Target, a thioredoxin family protein from a Rhodocyclaceae bacterium: MTTDYTPDAIDQALIDAAAGPLLLDFGTNWCGWCRSARPLVDEIVAAHPLLRHVRIEDGPGRRLGRRYRVRHWPTLVLLSGGEERARVVRPGARDDLAPLLAHLDSQPE

Starting binder, a 125-residue nanobody: QVQLVESGGGVVQPGRSLRLSCAASGSIFSLTVMGWYRQAPGKQRELVASIISRDGETNYADSVKGRFTISRDNSKNTMYLQMNSLKPEDTAVYYCYAAQESDDDEDEGGYEYYWGQGTQVTVSS

The predicted pose of the binder on its target:
């Protein structure tokens, strides 16, 4: 099942309780930047099986997008231990995802 | 600047059908998407359906899949929502919306939204 953006994908309580790395992906199913970024993000997610990836619909009046100060779609927020480790906005190529990979790939050798 | 005018709302019995229309006017050639939100009392706005201008791809909320159909007549800049098999939980104010890309950092996702005034749909026995 392809992961679509949904408004109830996760709430703050579940975010706070997450034990492992969590990638919050804010956007909409109709946004062109979101659609273009999807294969790039899916490749990263497939390469990191312990990474949870959640697509959260954002828009007018969406509280979670406001809480994470999302202004452009897609915005990718990497959390670990409840703390934001990296953020990427509107990736157009794999190199734009480097901030996420830097954290994800910094695990012990 | 884009103006949206809804029509077609009303009161219907469960199981019946209703067709909403939304006419767009103004500077419409840059619209990325049109669609429908709904809001029941005390609830957040819910995206019901959308249609992407460039390729006509549609998206639906799970709660309406198989019952609602969105379509667009680009020659008339008019969008329709055919609502079949209506249920009491479909009762809400339905808002036509459109969005286009924006450079303003304050706009949600980099898009400027336009909203209609809303049309009431009530499904009751």
């Amino acid at each position: 099942m392809t992961t679509d953006y949904t408004p109830d994908a996760i709430d703050q309580a579940l975010i706070d309780a997450a034990a492992g790395p969590l990638l919050l992906d804010f956007g909409t199913n109709w946004c062109g930047w979101c659609r273009s970024a999807r294969p790039l993000v899916d490749e990263i997610v497939a390469a990191h099986p312990l990474l949870r990836h959640v697509r959260i619909e954002d828009g007018p009046g969406r509280r979670l997008g406001r809480r994470y100060r999302v202004r452009h779609w897609p915005t990718l927020v990497l959390l670990s231990g409840g703390e934001e480790r990296a953020r990427v906005v509107r990736p157009g190529a794999r190199d734009d995802l480097a901030p996420l990979l830097a954290h994800l790939d910094s695990q012990p050798e | 600047q884009v103006q949206l005018v809804e029509s077609g709302g009303g009161v219907v019995q469960p199981g019946r059908s209703l067709r909403l229309s939304c006419a767009a006017s103004g500077s419409i050639f840059s619209l990325t998407v049109m669609g429908w939100y709904r809001q029941a009392p005390g609830k957040q706005r819910e995206l019901v359906a959308s249609i992407i201008s460039r390729d006509g791809e549609t998206n639906y909320a799970d709660s309406v899949k198989g019952r609602f159909t969105i379509s667009r007549d680009n020659s008339k800049n008019t969008m329709y929502l055919q609502m079949n098999s209506l249920k009491p939980e479909d009762t809400a104010v339905y808002y036509c919306y459109a969005a286009q890309e924006s450079d303003d950092d304050e706009d949600e996702g980099g898009y400027e939204y336009y909203w209609g005034q809303g049309t009431q749909v009530t499904v009751s026995s």

The site took in the target's N29 to R35 stretch, the region from E57 to R66, and loop residues R71 to W73 and R90. Numbering runs sequentially along each chain, with no antibody scheme. All structures and binding outcomes here were computed, and none was measured. Each candidate was compared with the parent sequence, meaning the best design up to that point.

Judged against the parent sequence, V33P+Y111F+Y113F had a looser predicted hold. All three original residues, V33 in CDR1 and the tyrosines in CDR3, had rested against target W30. The candidate had no reliable docked position, and the loss could not be assigned to one change.

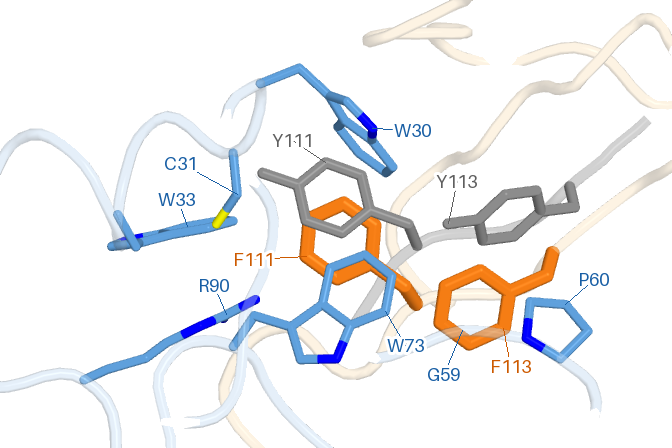
Y111F and Y113F near target W30, P60 and W73, with old side chains gray, new ones orange and target residues blue. Dashes in these pictures mark polar contacts in a single prediction; some don't hold up in repeat predictions, and the text doesn't count them.

With E108Y+G109V in CDR3, predicted affinity fell. Binder E108 had formed a salt bridge with target R66, while binder G109 had made backbone hydrogen bonds to target R71, W73 and R90. The placement became uncertain, perhaps because branched valine could not follow glycine's close approach.

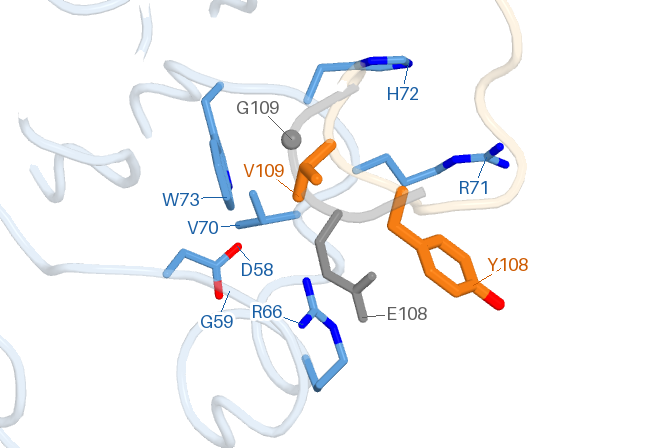
E108Y and G109V near target R66, R71 and W73.

E108I+G109P+G110E yielded a binder predicted to grip less firmly, again without a dependable pose. Both glycines had bonded backbone to backbone with target R71. Proline lacks an amide hydrogen and restricts the chain, so it may have disrupted that pairing.

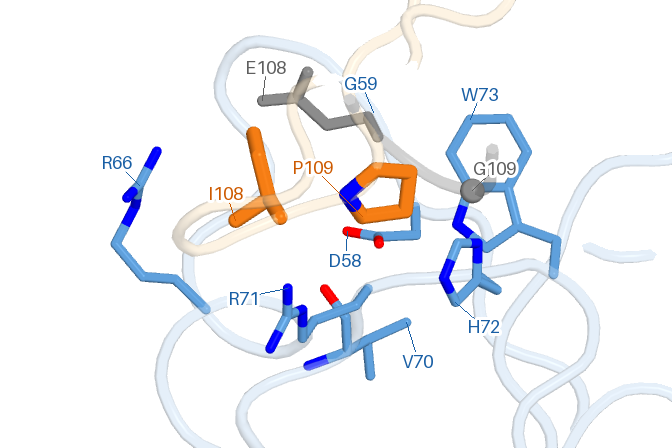
G109P and E108I near target R66, R71 and W73.

For D105N+E108I, the predicted result was a large gain, and this became the parent sequence. In CDR3, D105 had only grazed target R71 and H72, whereas N105 settled against R71. Binder I108 gave up the salt bridge but still lay against target G59, P60, R66 and W73. That largely nonpolar patch plausibly suited isoleucine better than glutamate, although the two changes were not separated.

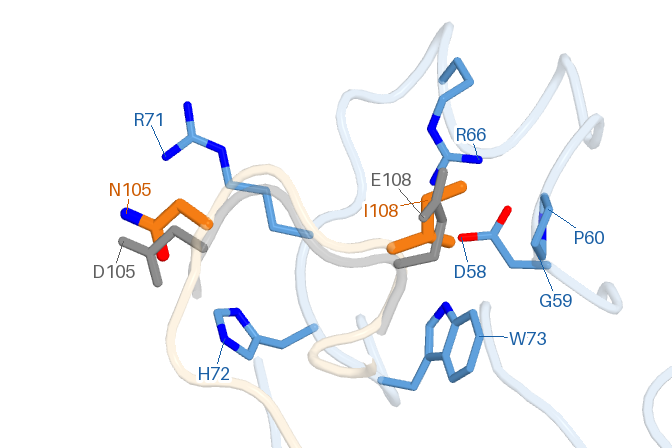
E108I and D105N near target P60, R66, R71 and W73.

The modelled hold of I108D was looser than the parent's. Aspartate kept target P60 but lost G59, R66 and W73, while binder A99 picked up target W30. A short, charged side chain apparently covered the patch poorly, even with an arginine nearby.

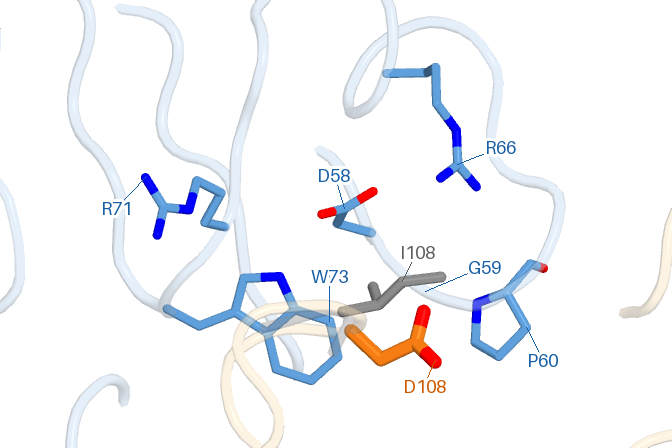
I108D near target G59, P60, R66 and W73.

When the binder carried N105M+G110Q, its expected affinity dropped sharply. Methionine left target R71 and only brushed H72. Glutamine reached target H72 and hydrogen-bonded to R90, but the backbone bonds from binder position 110 to target R71 and from binder G109 to target W73 disappeared, as did binder W115's contact with target P60. New contacts, including a bond from binder Y37 to target E57, seemingly could not make up for that.

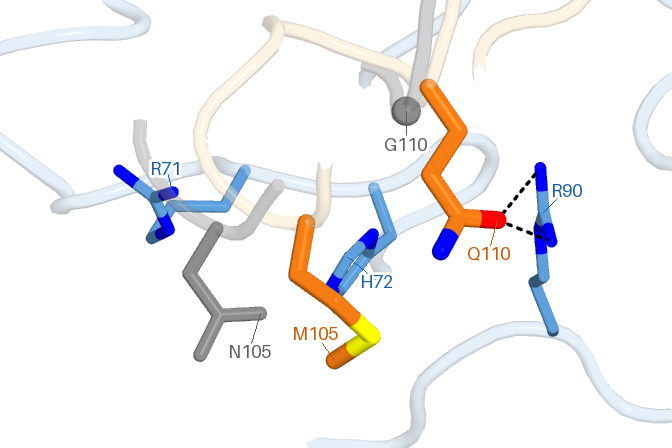
G110Q and N105M near target R71, H72 and R90.

Y111F gave a binder predicted to grip less firmly. Phenylalanine touched target W30, C31 and W73 just as tyrosine had, so the local contacts did not explain the loss, though they left the missing hydroxyl as a suspect. Elsewhere, binder D62 came near the like-charged target D4.

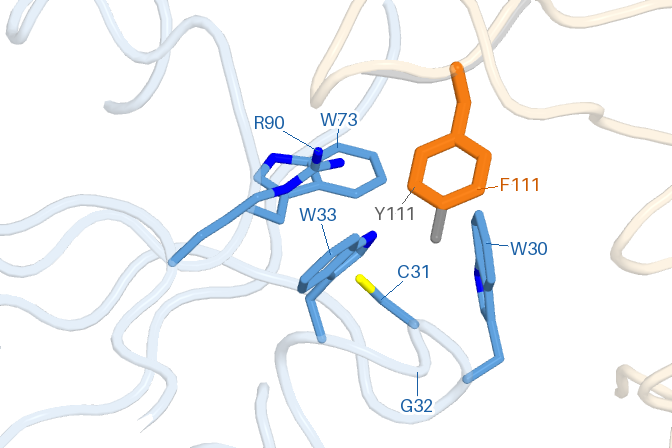
Y111F near target W30, C31 and W73.

Computed binding for I108Y+Y111I showed a large loss, with no trustworthy pose. The changes put a bulky ring on the target's P60 patch and removed the ring lying against target W30, C31 and W73. Either could have spoiled the fit.

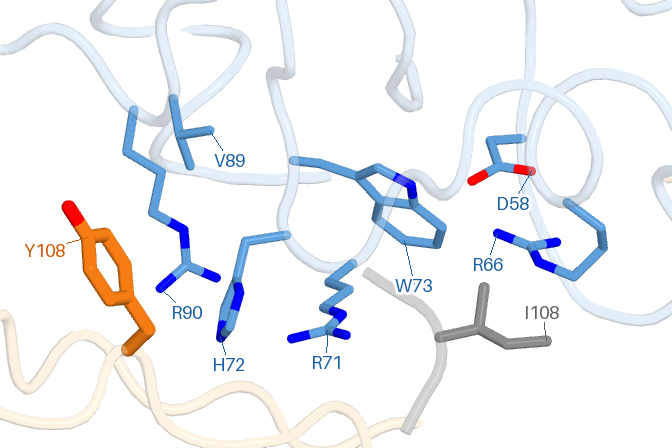
I108Y, laid onto the earlier design's pose, near target R66, R71 and W73.

Against the parent sequence, I108Y+Y111L had a far looser predicted hold and no settled placement. Leucine was no rescue at binder position 111, but since both this and the previous candidate carried Y108, neither isolated the cost of losing the ring.

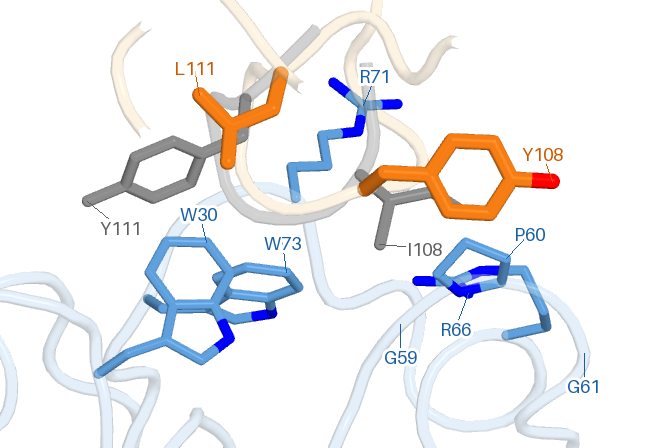
I108Y and Y111L near target W30, P60 and W73.

With D55R in CDR2, predicted affinity fell steeply. The aspartate had formed a salt bridge with target R35. Arginine put a positive charge beside it instead, and binder I52 lost its contact with R35 too. Repulsion was the likely cause.

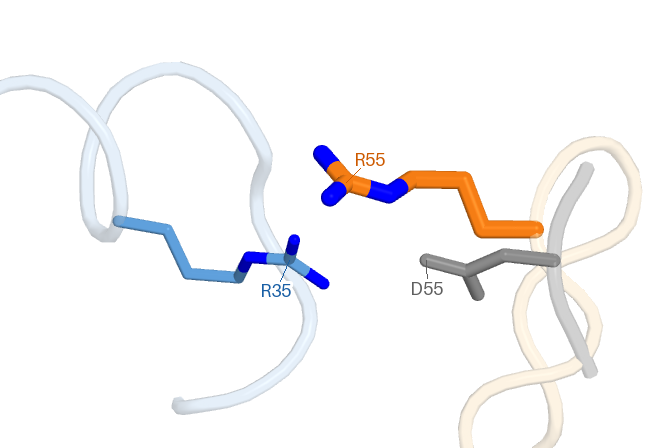
D55R near target R35.

Y113F yielded a binder expected to grip more firmly, and it became the parent sequence. The ring stayed against target W30, P60 and W73, although binder I108 no longer touched target R66. These nonpolar neighbors may have favored a ring with no hydroxyl to bury.

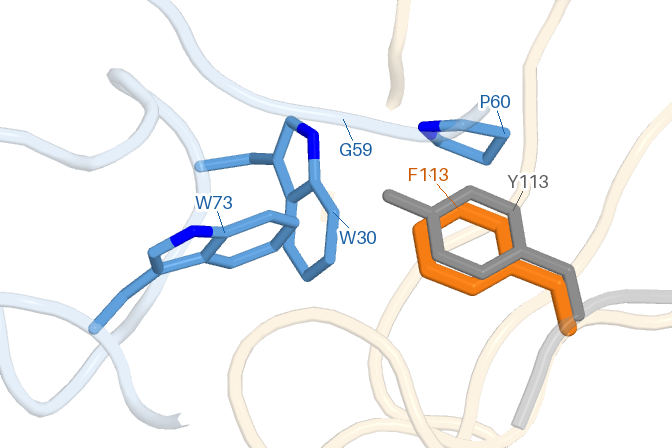
Y113F near target W30, P60 and W73.

For E57S in the binder's CDR2, the modelled result was a loss. Glutamate had made a salt bridge with target R35, which serine hardly reached. Binder Q44 gained contacts with target R62 and R63, while binder L47 lost the target's own E57. The weakened link to R35 probably mattered.

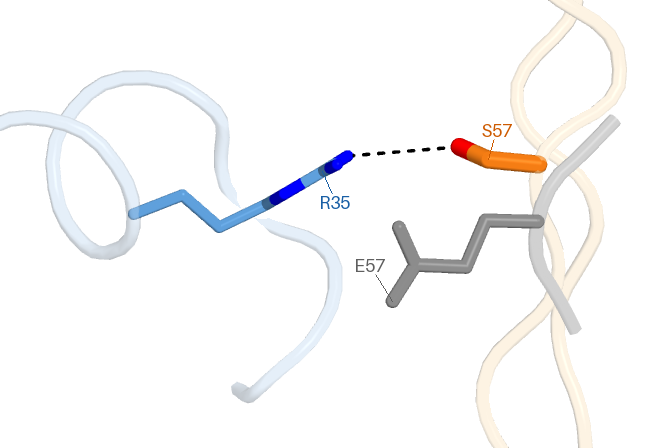
Binder change E57S near target R35.

Y111F, now on the F113 parent, had a much looser predicted hold. Here tyrosine had also reached target W33, and phenylalanine kept only W30, C31 and W73. Two losses from this single change suggested that the hydroxyl was useful at position 111, unlike at 113.

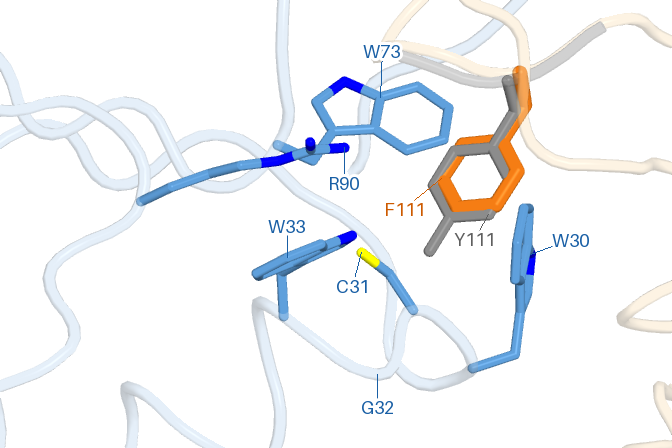
Y111F near target W30, C31, W33 and W73.

Once the binder carried N59T+A99M+E101L, its computed affinity fell a long way and its placement became unclear. In CDR2, N59 had lain against target N29, while in CDR3, A99 had touched target W30 and E101 had skimmed target W33. Methionine might have crowded W30, but no candidate tested that alone.

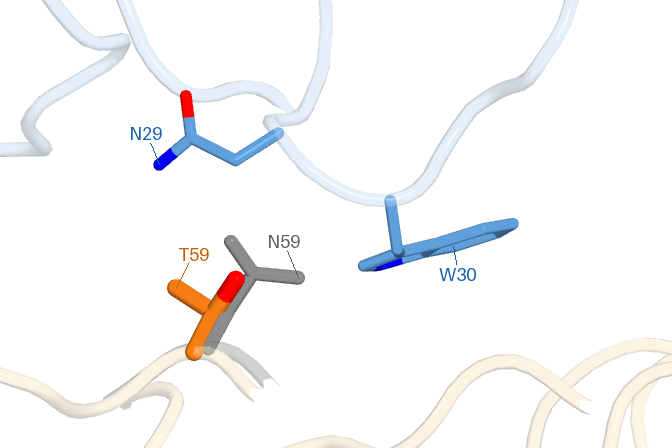
N59T, laid onto the earlier design's pose, near target N29 and W30.

D55N+Y111P produced a binder predicted to grip far less firmly, with no reliable pose. It removed both the charge pairing with target R35 and the ring against target W30, C31, W33 and W73. Other changes at each position had already proved costly in the predictions, so both may have contributed.

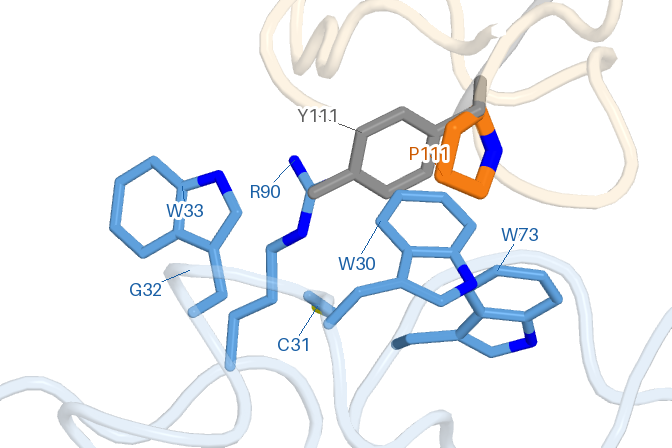
Y111P near target W30, C31, W33 and W73.

Predicted binding for Q100R was about level with the parent sequence, which was retained. Neither side chain at this CDR3 position made lasting contact with the target, which fitted the lack of effect.

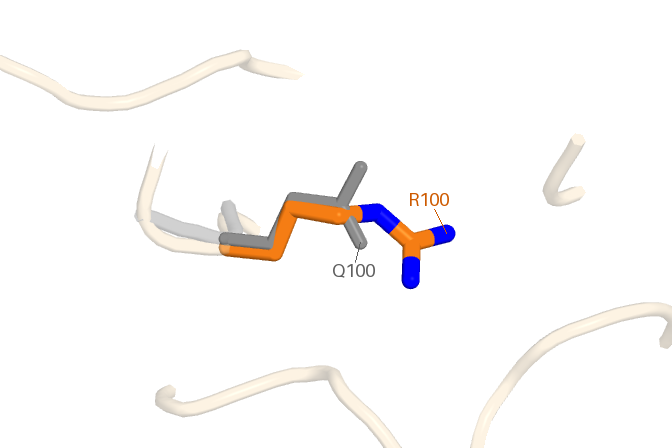
Q100R, with no target residue close enough to be drawn.

Judged against the parent, T32S+E57S+E112K had a firmer predicted hold and was carried forward. Binder S57 now hydrogen-bonded to target R35 in place of the salt bridge, and binder E101 gained a hydrogen bond to target W33. Binder positions 32 in CDR1 and 112 in CDR3 had no steady target contact before or after. Because E57S alone had lost ground, one or both of its companions presumably helped indirectly, perhaps by repositioning the loops.

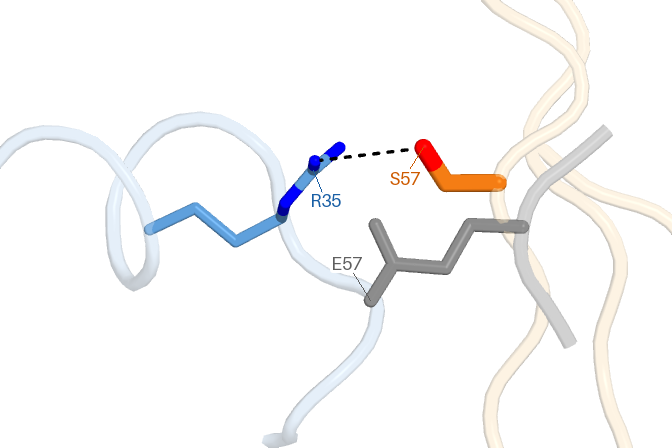
Binder change E57S near target R35.

With S50K in CDR2, expected affinity dropped sharply. Lysine kept serine's contact with target W30 and added a salt bridge to target E57. However, binder R45 lost its backbone bond to target R62, binder L47 left target E57, and binder I52 left target R35. The long side chain seemed to gain its charge pair by displacing the surrounding interface.

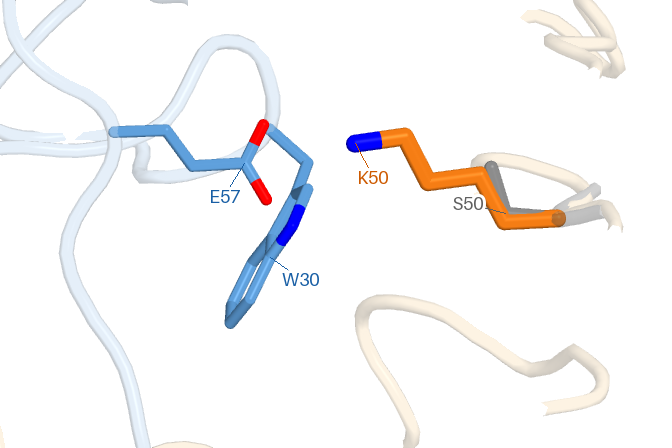
S50K near target W30 and E57, with the old binder laid onto the new pose.

N59T+G109S yielded a binder predicted to grip much less firmly, with no convincing placement. It altered both the contact with target N29 and the glycine bonded to target R71, W73 and R90. Even serine might have been too much at binder position 109, but N59T had also appeared in an earlier loss, so the blame stayed unresolved.

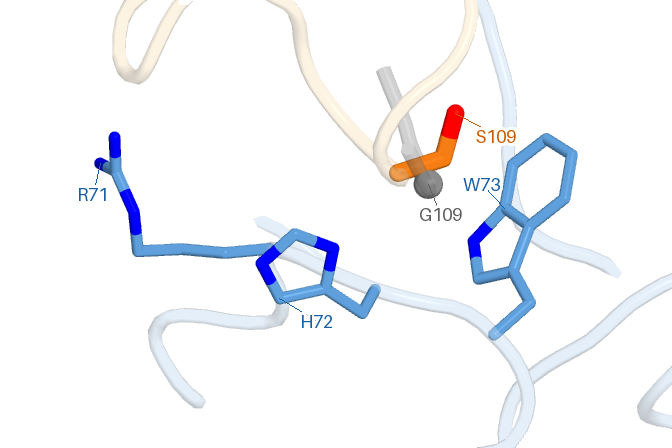
G109S near target R71, H72 and W73.

The best design overall was the starting nanobody with T32S+E57S+D105N+E108I+E112K+Y113F. Its predicted binding was far better than at the start, and its interface was modelled with confidence.

Final sequence: QVQLVESGGGVVQPGRSLRLSCAASGSIFSLSVMGWYRQAPGKQRELVASIISRDGSTNYADSVKGRFTISRDNSKNTMYLQMNSLKPEDTAVYYCYAAQESDDNEDIGGYKFYWGQGTQVTVSS

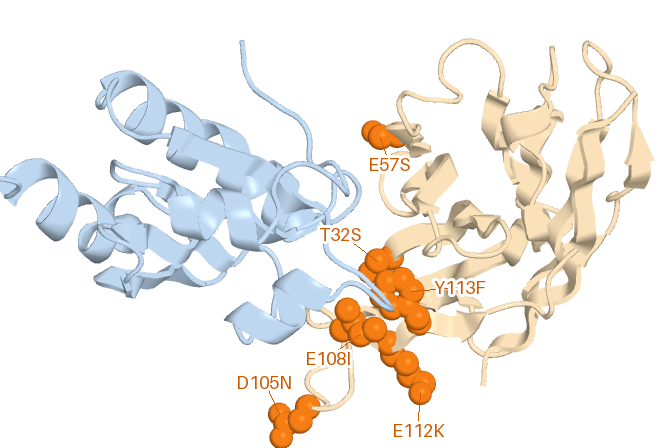
The final complex, with the target pale blue, the binder pale orange and side chains that differ from the start shown as orange spheres.

Taken together, the predictions favored a binder that covered target W30, P60 and W73 with closely fitting side chains. That meant tyrosine at binder position 111, phenylalanine at 113 and isoleucine at 108, the last adopted together with N105. Binder V33, S50, I52 and A99 surrounded target W30, and framework W115 met target P60. Binder G109 and G110 supplied the backbone pairing with the target's R71 to W73 loop. Every candidate that replaced either glycine fared worse, though always alongside other changes.

On the polar side, the predictions favored an acid at binder position 55 facing target R35, supported by a salt bridge or hydrogen bond from position 57. They argued against a positive charge at 55, aspartate at 108, lysine at 50 and removing the hydroxyl at 111. A new salt bridge or hydrogen bond did not improve predicted binding when it came at the expense of the existing backbone bonds and close packing.